Replacements in an antibody Fv against bacterial cytochrome c

Target, bacterial cytochrome c: MDRGVIIYEDFCMNCHLVDGEGVENVIPPLALSDFLMKNREESLKVVKFGQSGKIVVNGKTYNGTMTAMGLTGQEIADVMNYITNSFGNSNAIKFTEQEVLKIEK

Starting Fv: VH: EVQLVQSGAEVKKPGSSVKVSCKASGGTFRFSVISWVRQAPGQGLEWMGGILPIARLTNYAQKFQGRVTITADESTSTAYMELSSLRSEDTAVYYCARRRSSRPERGSISWGQGTLVTVSS VL: NFMLTQPHSVSESPGKTVTISCTRSSGGGRGNILYWYQQRPGSAPTTVIYRGITPPSGVPDRFSGSIDSSSNSASLTISGLKTEDEADYYCQSFGEYPFDWVFGGGTKLTVL

Backbone model:
Amino acid sequence: MDRGVIIYEDFCMNCHLVDGEGVENVIPPLALSDFLMKNREESLKVVKFGQSGKIVVNGKTYNGTMTAMGLTGQEIADVMNYITNSFGNSNAIKFTEQEVLKIEK
Amino acid sequence: EVQLVQSGAEVKKPGSSVKVSCKASGGTFRFSVISWVRQAPGQGLEWMGGILPIARLTNYAQKFQGRVTITADESTSTAYMELSSLRSEDTAVYYCARRRSSRPERGSISWGQGTLVTVSS
Amino acid sequence: NFMLTQPHSVSESPGKTVTISCTRSSGGGRGNILYWYQQRPGSAPTTVIYRGITPPSGVPDRFSGSIDSSSNSASLTISGLKTEDEADYYCQSFGEYPFDWVFGGGTKLTVL
């Protein structure tokens, strides 16, 4: 059983959609996302604490709000492992609950 | 915890329009999918369309394309469904349903109480 | 663009087990995200299974679901049938677009 898939489907898929494609000009993609794959700590902060304001993903600017979803540290690690190894992404460095717990605003 | 409360029953004449509201409480409205489903007397559930409020992304069943408009107001946490050019066969109970993406009932779907719309001359 | 096919009706005696099928047409749809709803006469539907398998909080664990991806089918199983389980049951899944819902035609369960 893949815990990360369950977390994605329950908390993320309404907005980021089935294949992590997002919504053009509104919701950034997770699929082949330079922000996600090149900014490990910042990506953890987005999921743990939410995000508002401008970010750049694959050369496009997004300026919206993603509210923190209230995930536990383990749930964040699980979903991050899923999304960084799905949708065309590949990540060899596993996320752990301990890494998530150390993240500060 | 989370409830969907719909507007009251309506009686409409053929050719008119109806707008049904669905107020959501609890959870994060803008990240929920709100769907509209109707049920004619003695019939099954029929999906009409849905909306993702944050993106204002709508999708409509082909049968209703051109007659239905679904909107959302984030400030009041309320979704609306408007059906135009009403006919007698549009007599049905109209439901809203919400798929949440927040605790405690993550990924679950809840239903409004239903709104009876009667179309008669 | 697929259809979900359910038997029109099923019946079984109290205390027994019933299984209601939901079959997706070939070439359609994705995924294992499927819901089951119970609707008693005069009432709104209520969710009895989400994600094809799990009853939500407050739904008795004698309600269970299963998914067979190889045959594009799902089943709702109700064990220890009670007369209060007599209702219409609908399966629902998502189409190829994330906000595109597809309902089965419904199954009338009679408990006799």

The site centres on a helical stretch of the target, where acidic E9 and D10 precede F11, M13, N14 and C15. Nearby loops supply L17, V18, D19, E21, V23, M69 and G70, and another helix adds E75.

Binder residues carry the prefix VH or VL, and unprefixed residues are the target's. Numbering runs sequentially along each chain and follows no antibody scheme. Every structure and binding outcome here is predicted, and none is measured. The starting Fv is the current lead at the outset.

1. Predicted affinity after VH V33→D stands far below that of the current lead. The valine, in CDR-H1, rests against N14, whereas the aspartate mutant has no reliable placement on the target. Burying a carboxylate in place of a small nonpolar group is probably costly, especially at an acidic site. Valine stays.

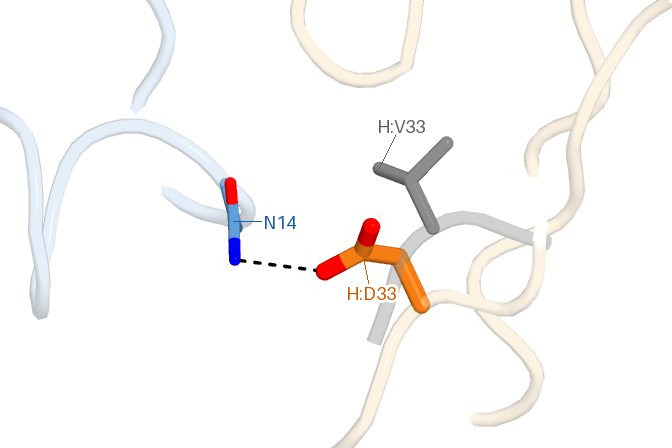
VH V33→D beside target N14, with the old side chain in gray, the new one in orange and the target residue in blue. Throughout, dashed lines are the polar contacts of just the one model drawn; the text goes by what most predictions agree on, which may be fewer bonds.

2. Per the model, VH R99→L probably impairs recognition of the target severely. This CDR-H3 arginine hydrogen-bonds to the backbone of E9 and engages N14 through both its side chain and its backbone. With leucine, the model cannot dock the Fv with confidence. Leucine's side chain forms no hydrogen bonds, which may account for the loss, and the replacement is dropped.

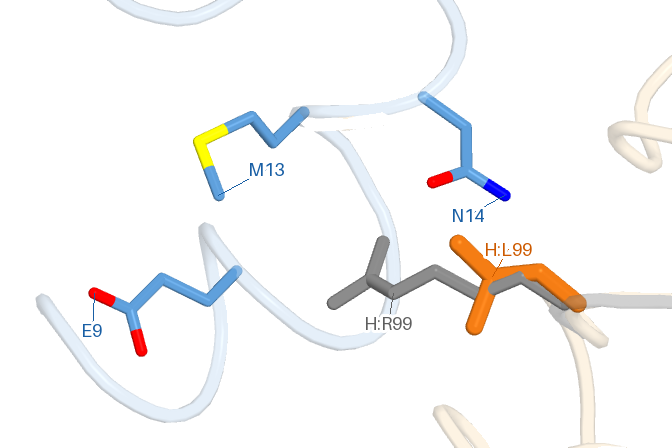
VH R99→L with target E9, M13 and N14.

3. Modelled binding with VH S101→D worsens sharply. The serine, also in CDR-H3, fits against F11 and N14, and the mutant yields no dependable complex. Aspartate is larger and would bring negative charge near D10, so crowding and repulsion are both plausible causes. Serine is kept.

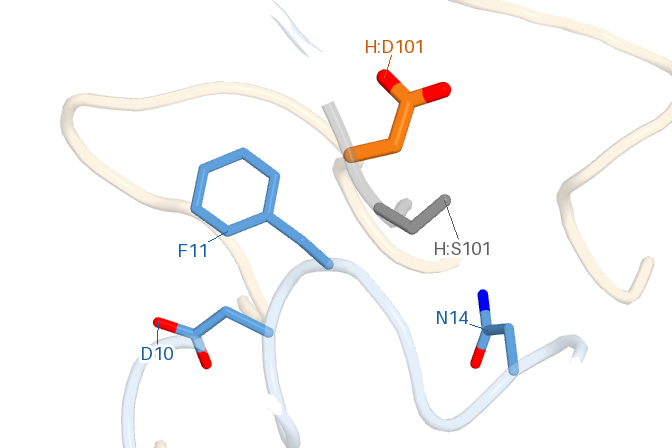
VH S101→D, with the mutant laid onto the earlier design's pose, beside target D10, F11 and N14.

4. Consider VL I33→N. Relative to the current lead, predicted affinity is greatly lowered. The CDR-L1 isoleucine lies against E9 and M13, while the asparagine mutant's position on the target is uncertain. An amide is of similar size but probably a poor substitute for hydrocarbon next to methionine. The current lead is unchanged.

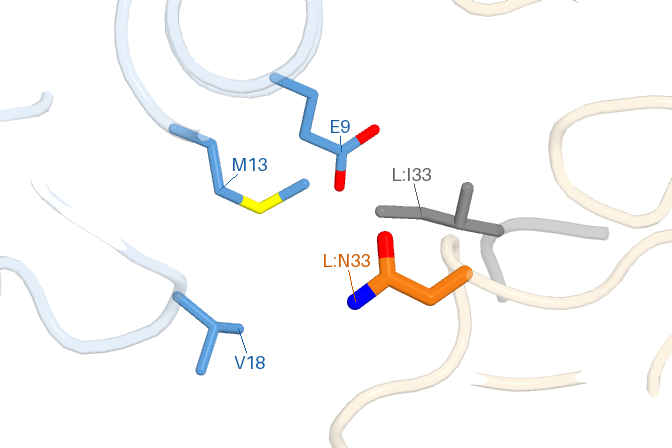
VL I33→N with target E9, M13 and V18.

5. VH L52→N is evaluated next, and the mutant is predicted to be a far looser binder than the current lead. Leucine in CDR-H2 covers C15, and with asparagine no trustworthy binding mode emerges. This sulfur-bearing patch seems to prefer a nonpolar partner, so leucine remains.

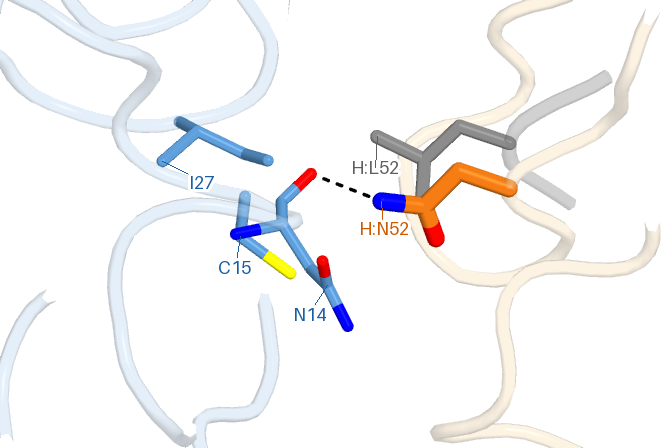
VH L52→N with target N14, C15 and I27.

6. Computed affinity after VH F31→I stands above that of the current lead. Both residues at this CDR-H1 position make a backbone hydrogen bond to N14 and touch C15, but isoleucine contacts M69 where phenylalanine contacts T67. VH L52 also gains contact with N14. The smaller, branched side chain may fit better against cysteine and methionine and let the neighbouring loop settle. This mutant becomes the current lead.

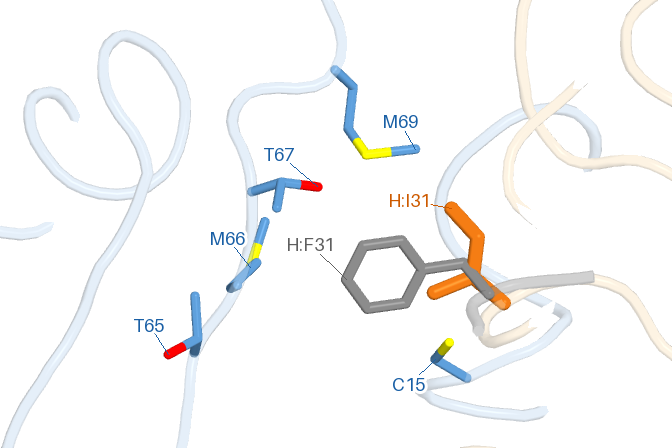
VH F31→I with target C15, T65, M66, T67 and M69.

7. Per the model, VH I31→Q probably weakens recognition by a wide margin. Glutamine still touches C15 and finds a hydrogen bond to the backbone of T65, but it gives up the M69 contact and the backbone bond to N14. The new polar contact apparently cannot repay those losses. Isoleucine is retained.

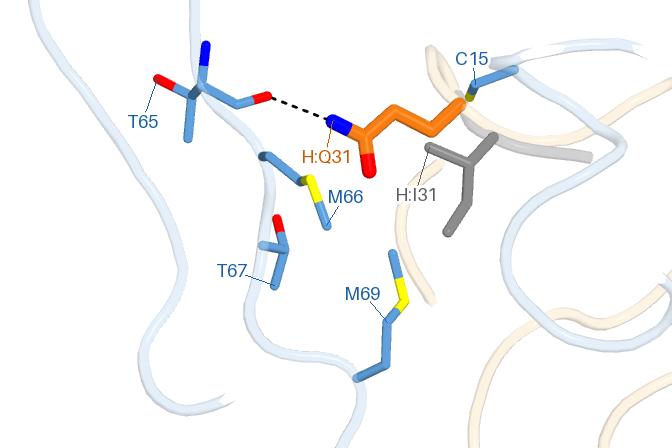
VH I31→Q with target C15, T65, M66, T67 and M69.

8. Predicted binding with VH R103→F worsens greatly. In the current lead, this CDR-H3 arginine lies against F11 and forms a salt bridge with E75. Phenylalanine makes no consistent contact, and the Fv shifts on the target. VH R99 gains packing, a salt bridge and a hydrogen bond with D10, while VH I31 loses N14, C15 and M69. The charge pair with E75, which an aromatic ring cannot supply, probably helps orient the whole Fv. Arginine stays.

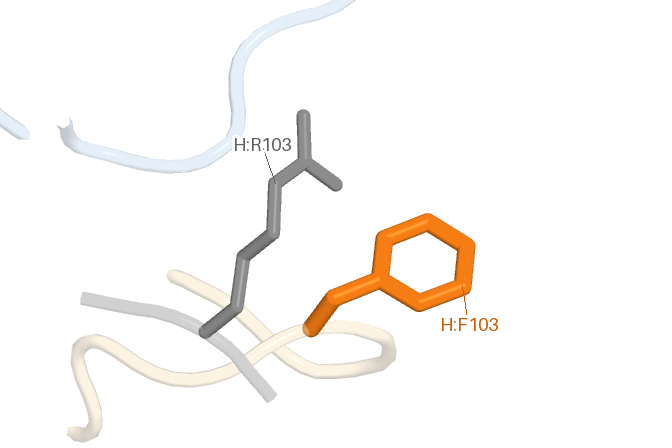
VH R103→F, with the old binder laid onto the new pose and no target residue close enough to draw.

9. Consider VH S102→G. Expected affinity is raised relative to the current lead. The CDR-H3 serine only grazes D10 and F11, whereas glycine forms a backbone-to-backbone hydrogen bond with D10. Its neighbour VH S101 trades packing against F11 for a hydrogen bond to that residue's backbone, and VH R106 loses its salt bridge with E75. Glycine's conformational freedom plausibly lets the loop meet the helix more closely, outweighing what is lost. The replacement is carried forward with VH F31→I.

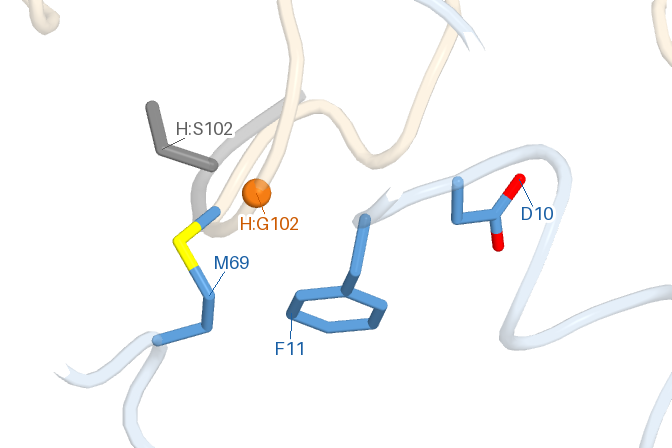
VH S102→G with target D10, F11 and M69.

10. The replacement under evaluation is VH R99→Y, and the mutant is modelled as a much looser binder than the current lead. Tyrosine keeps the backbone bond to N14 and leans on that residue, but arginine's side-chain bonds to N14 and the E9 backbone disappear. VL I33 also loses contact with E9, and VL R51 with I6. As with leucine, the missing hydrogen bonds are a likely cause, and the rigid ring may also disturb the seating of VL. The mutant is set aside.

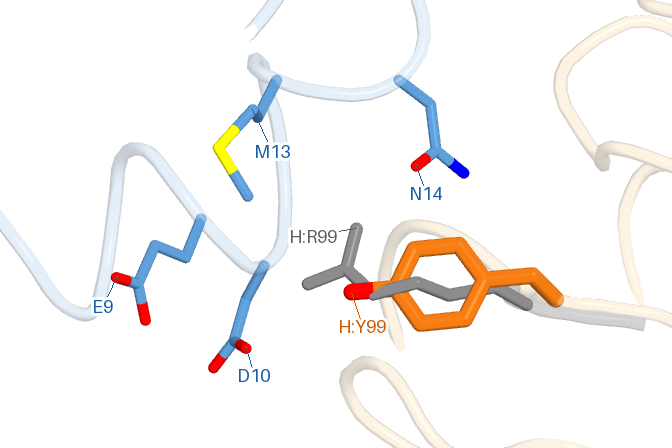
VH R99→Y with target E9, D10, M13 and N14.

11. Predicted affinity after VH R103→S stands far below that of the current lead. Here the arginine contacts F11, pairs with E75 and hydrogen-bonds to the backbone of G70. The serine mutant cannot be placed reliably. Since neither a small polar residue nor a large aromatic one substitutes, the position appears to need arginine's reach and charge together. The current lead keeps it.

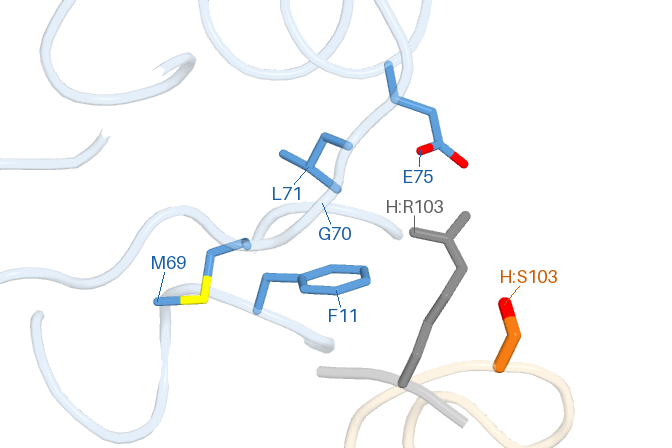
VH R103→S with target F11, M69, G70, L71 and E75.

12. Per the model, VL E96→K probably enhances recognition of the target. Glutamate and lysine at this CDR-L3 position both merely brush V18 and E21, so direct contacts do not explain the gain. Longer-range electrostatics might, since a negative charge near E21 becomes a positive one, though no salt bridge appears. Lysine joins the current lead.

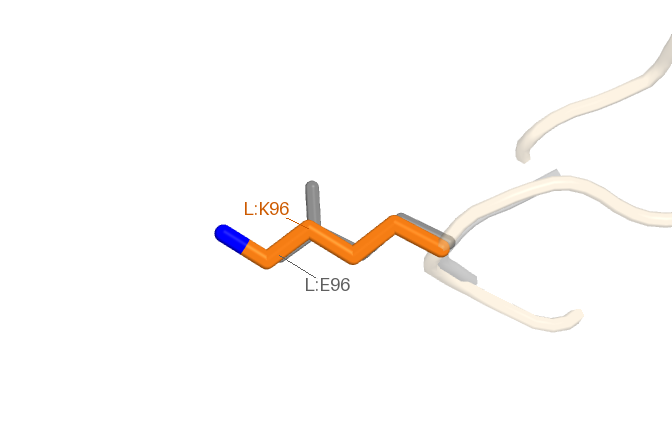
VL E96→K, with no target residue close enough to draw.

13. Computed binding with VH R100→P holds at about the level of the current lead. This CDR-H3 arginine has only glancing contact with N14, and proline is similarly marginal against D10 and N14. The side chain seems to contribute little, and the loop evidently tolerates proline's constrained backbone. With no clear gain, the replacement is not adopted.

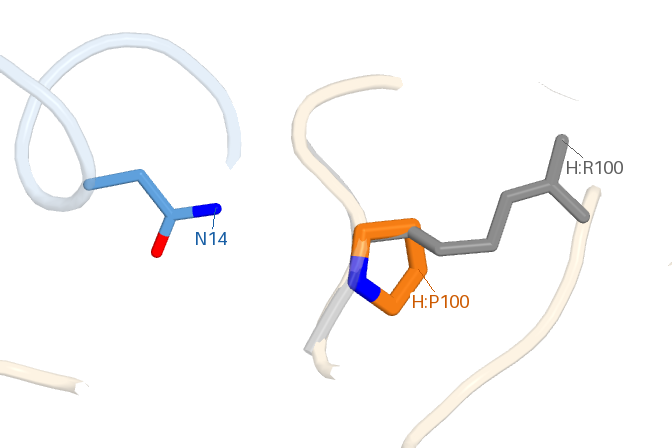
VH R100→P with target N14.

14. Consider VH R99→S. Relative to the current lead, predicted affinity is lowered. Serine preserves the backbone bond to N14 but lacks the side-chain bonds to E9 and N14. VH R106 loses its packing and salt bridge with D10, and VL F94 loses M13. In return, VH S101 hydrogen-bonds to N14, VH P104 meets D10, and VL R30 bonds to the backbone of V18. A small residue may leave room for this partial compensation, which would fit a milder drop than with leucine or tyrosine, although those are compared with earlier leads. Arginine is retained.

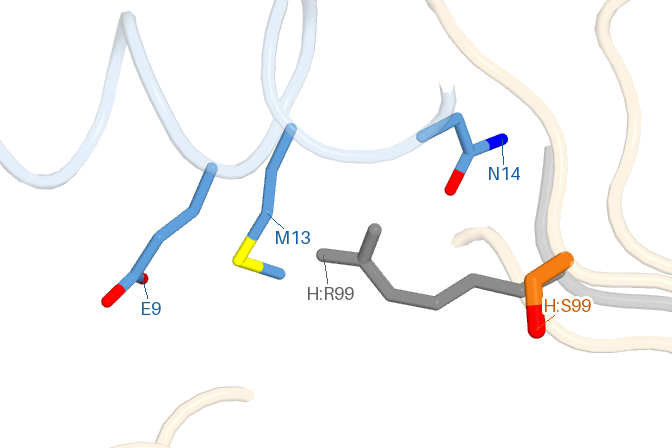
VH R99→S with target E9, M13 and N14.

15. VL R30→V is evaluated, and the mutant is predicted to bind about as tightly as the current lead. The CDR-L1 arginine touches V18 and forms a salt bridge with D19. Valine has no lasting contact, while VL N32 picks up M1. Either that contact compensates, or the salt bridge is worth little, as is common for charge pairs exposed to water. The current lead is unchanged.

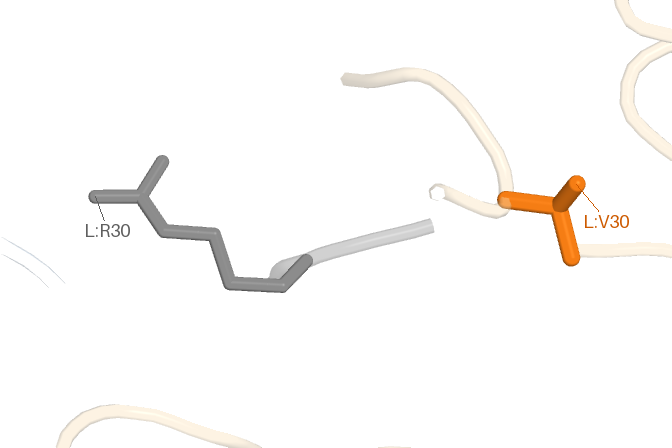
VL R30→V, with the old binder laid onto the new pose and no target residue near enough to draw.

16. Modelled affinity after VL F94→L stands roughly level with that of the current lead. Phenylalanine in CDR-L3 sits against M13, which leucine scarcely reaches. VL I33 and VL P98 also contact M13 in the current lead, which may make the ring dispensable. The replacement is not carried forward.

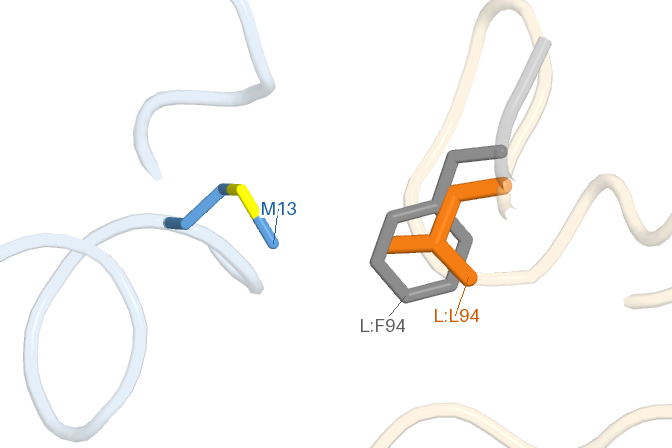
VL F94→L with target M13.

The best design overall is mutant 12, which combines VH F31→I, VH S102→G and VL E96→K. It is predicted to bind far better than the starting Fv, and its interface is modelled with confidence.

Final Fv: VH: EVQLVQSGAEVKKPGSSVKVSCKASGGTFRISVISWVRQAPGQGLEWMGGILPIARLTNYAQKFQGRVTITADESTSTAYMELSSLRSEDTAVYYCARRRSGRPERGSISWGQGTLVTVSS VL: NFMLTQPHSVSESPGKTVTISCTRSSGGGRGNILYWYQQRPGSAPTTVIYRGITPPSGVPDRFSGSIDSSSNSASLTISGLKTEDEADYYCQSFGKYPFDWVFGGGTKLTVL

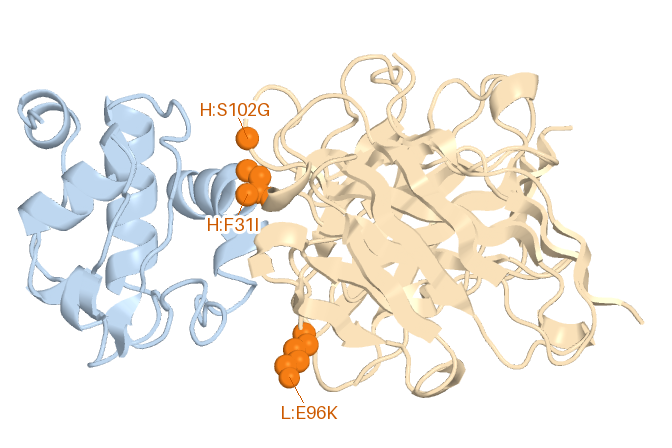
The whole final complex, with the target in pale blue, the binder in pale orange and the side chains that differ from the start as orange spheres.

The predictions favor a binder that meets the target's E9–C15 stretch with a hydrogen-bonding, positively charged CDR-H3. They favor arginine at VH 99 for N14 and the E9 backbone, and at VH 103 for F11, G70 and E75. Between these, small residues suit the close approach to D10 and F11, namely serine at VH 101 and glycine at VH 102. VH R106 and VL R51 also pair with D10, though neither is tested by replacement.

Around that polar centre, the predictions favor aliphatic side chains: VH I31, VH V33 and VH L52 over N14 and C15, and VL I33 against E9 and M13. At the edge near E21, lysine is preferred to glutamate at VL 96. VH 100, VL 30 and VL 94 each tolerate the replacement tried, so not every arginine or visible contact appears essential. The changes to avoid, by these predictions, are aspartate at VH 33 or VH 101, amides at the nonpolar contacts, and giving up either VH R99 or VH R103.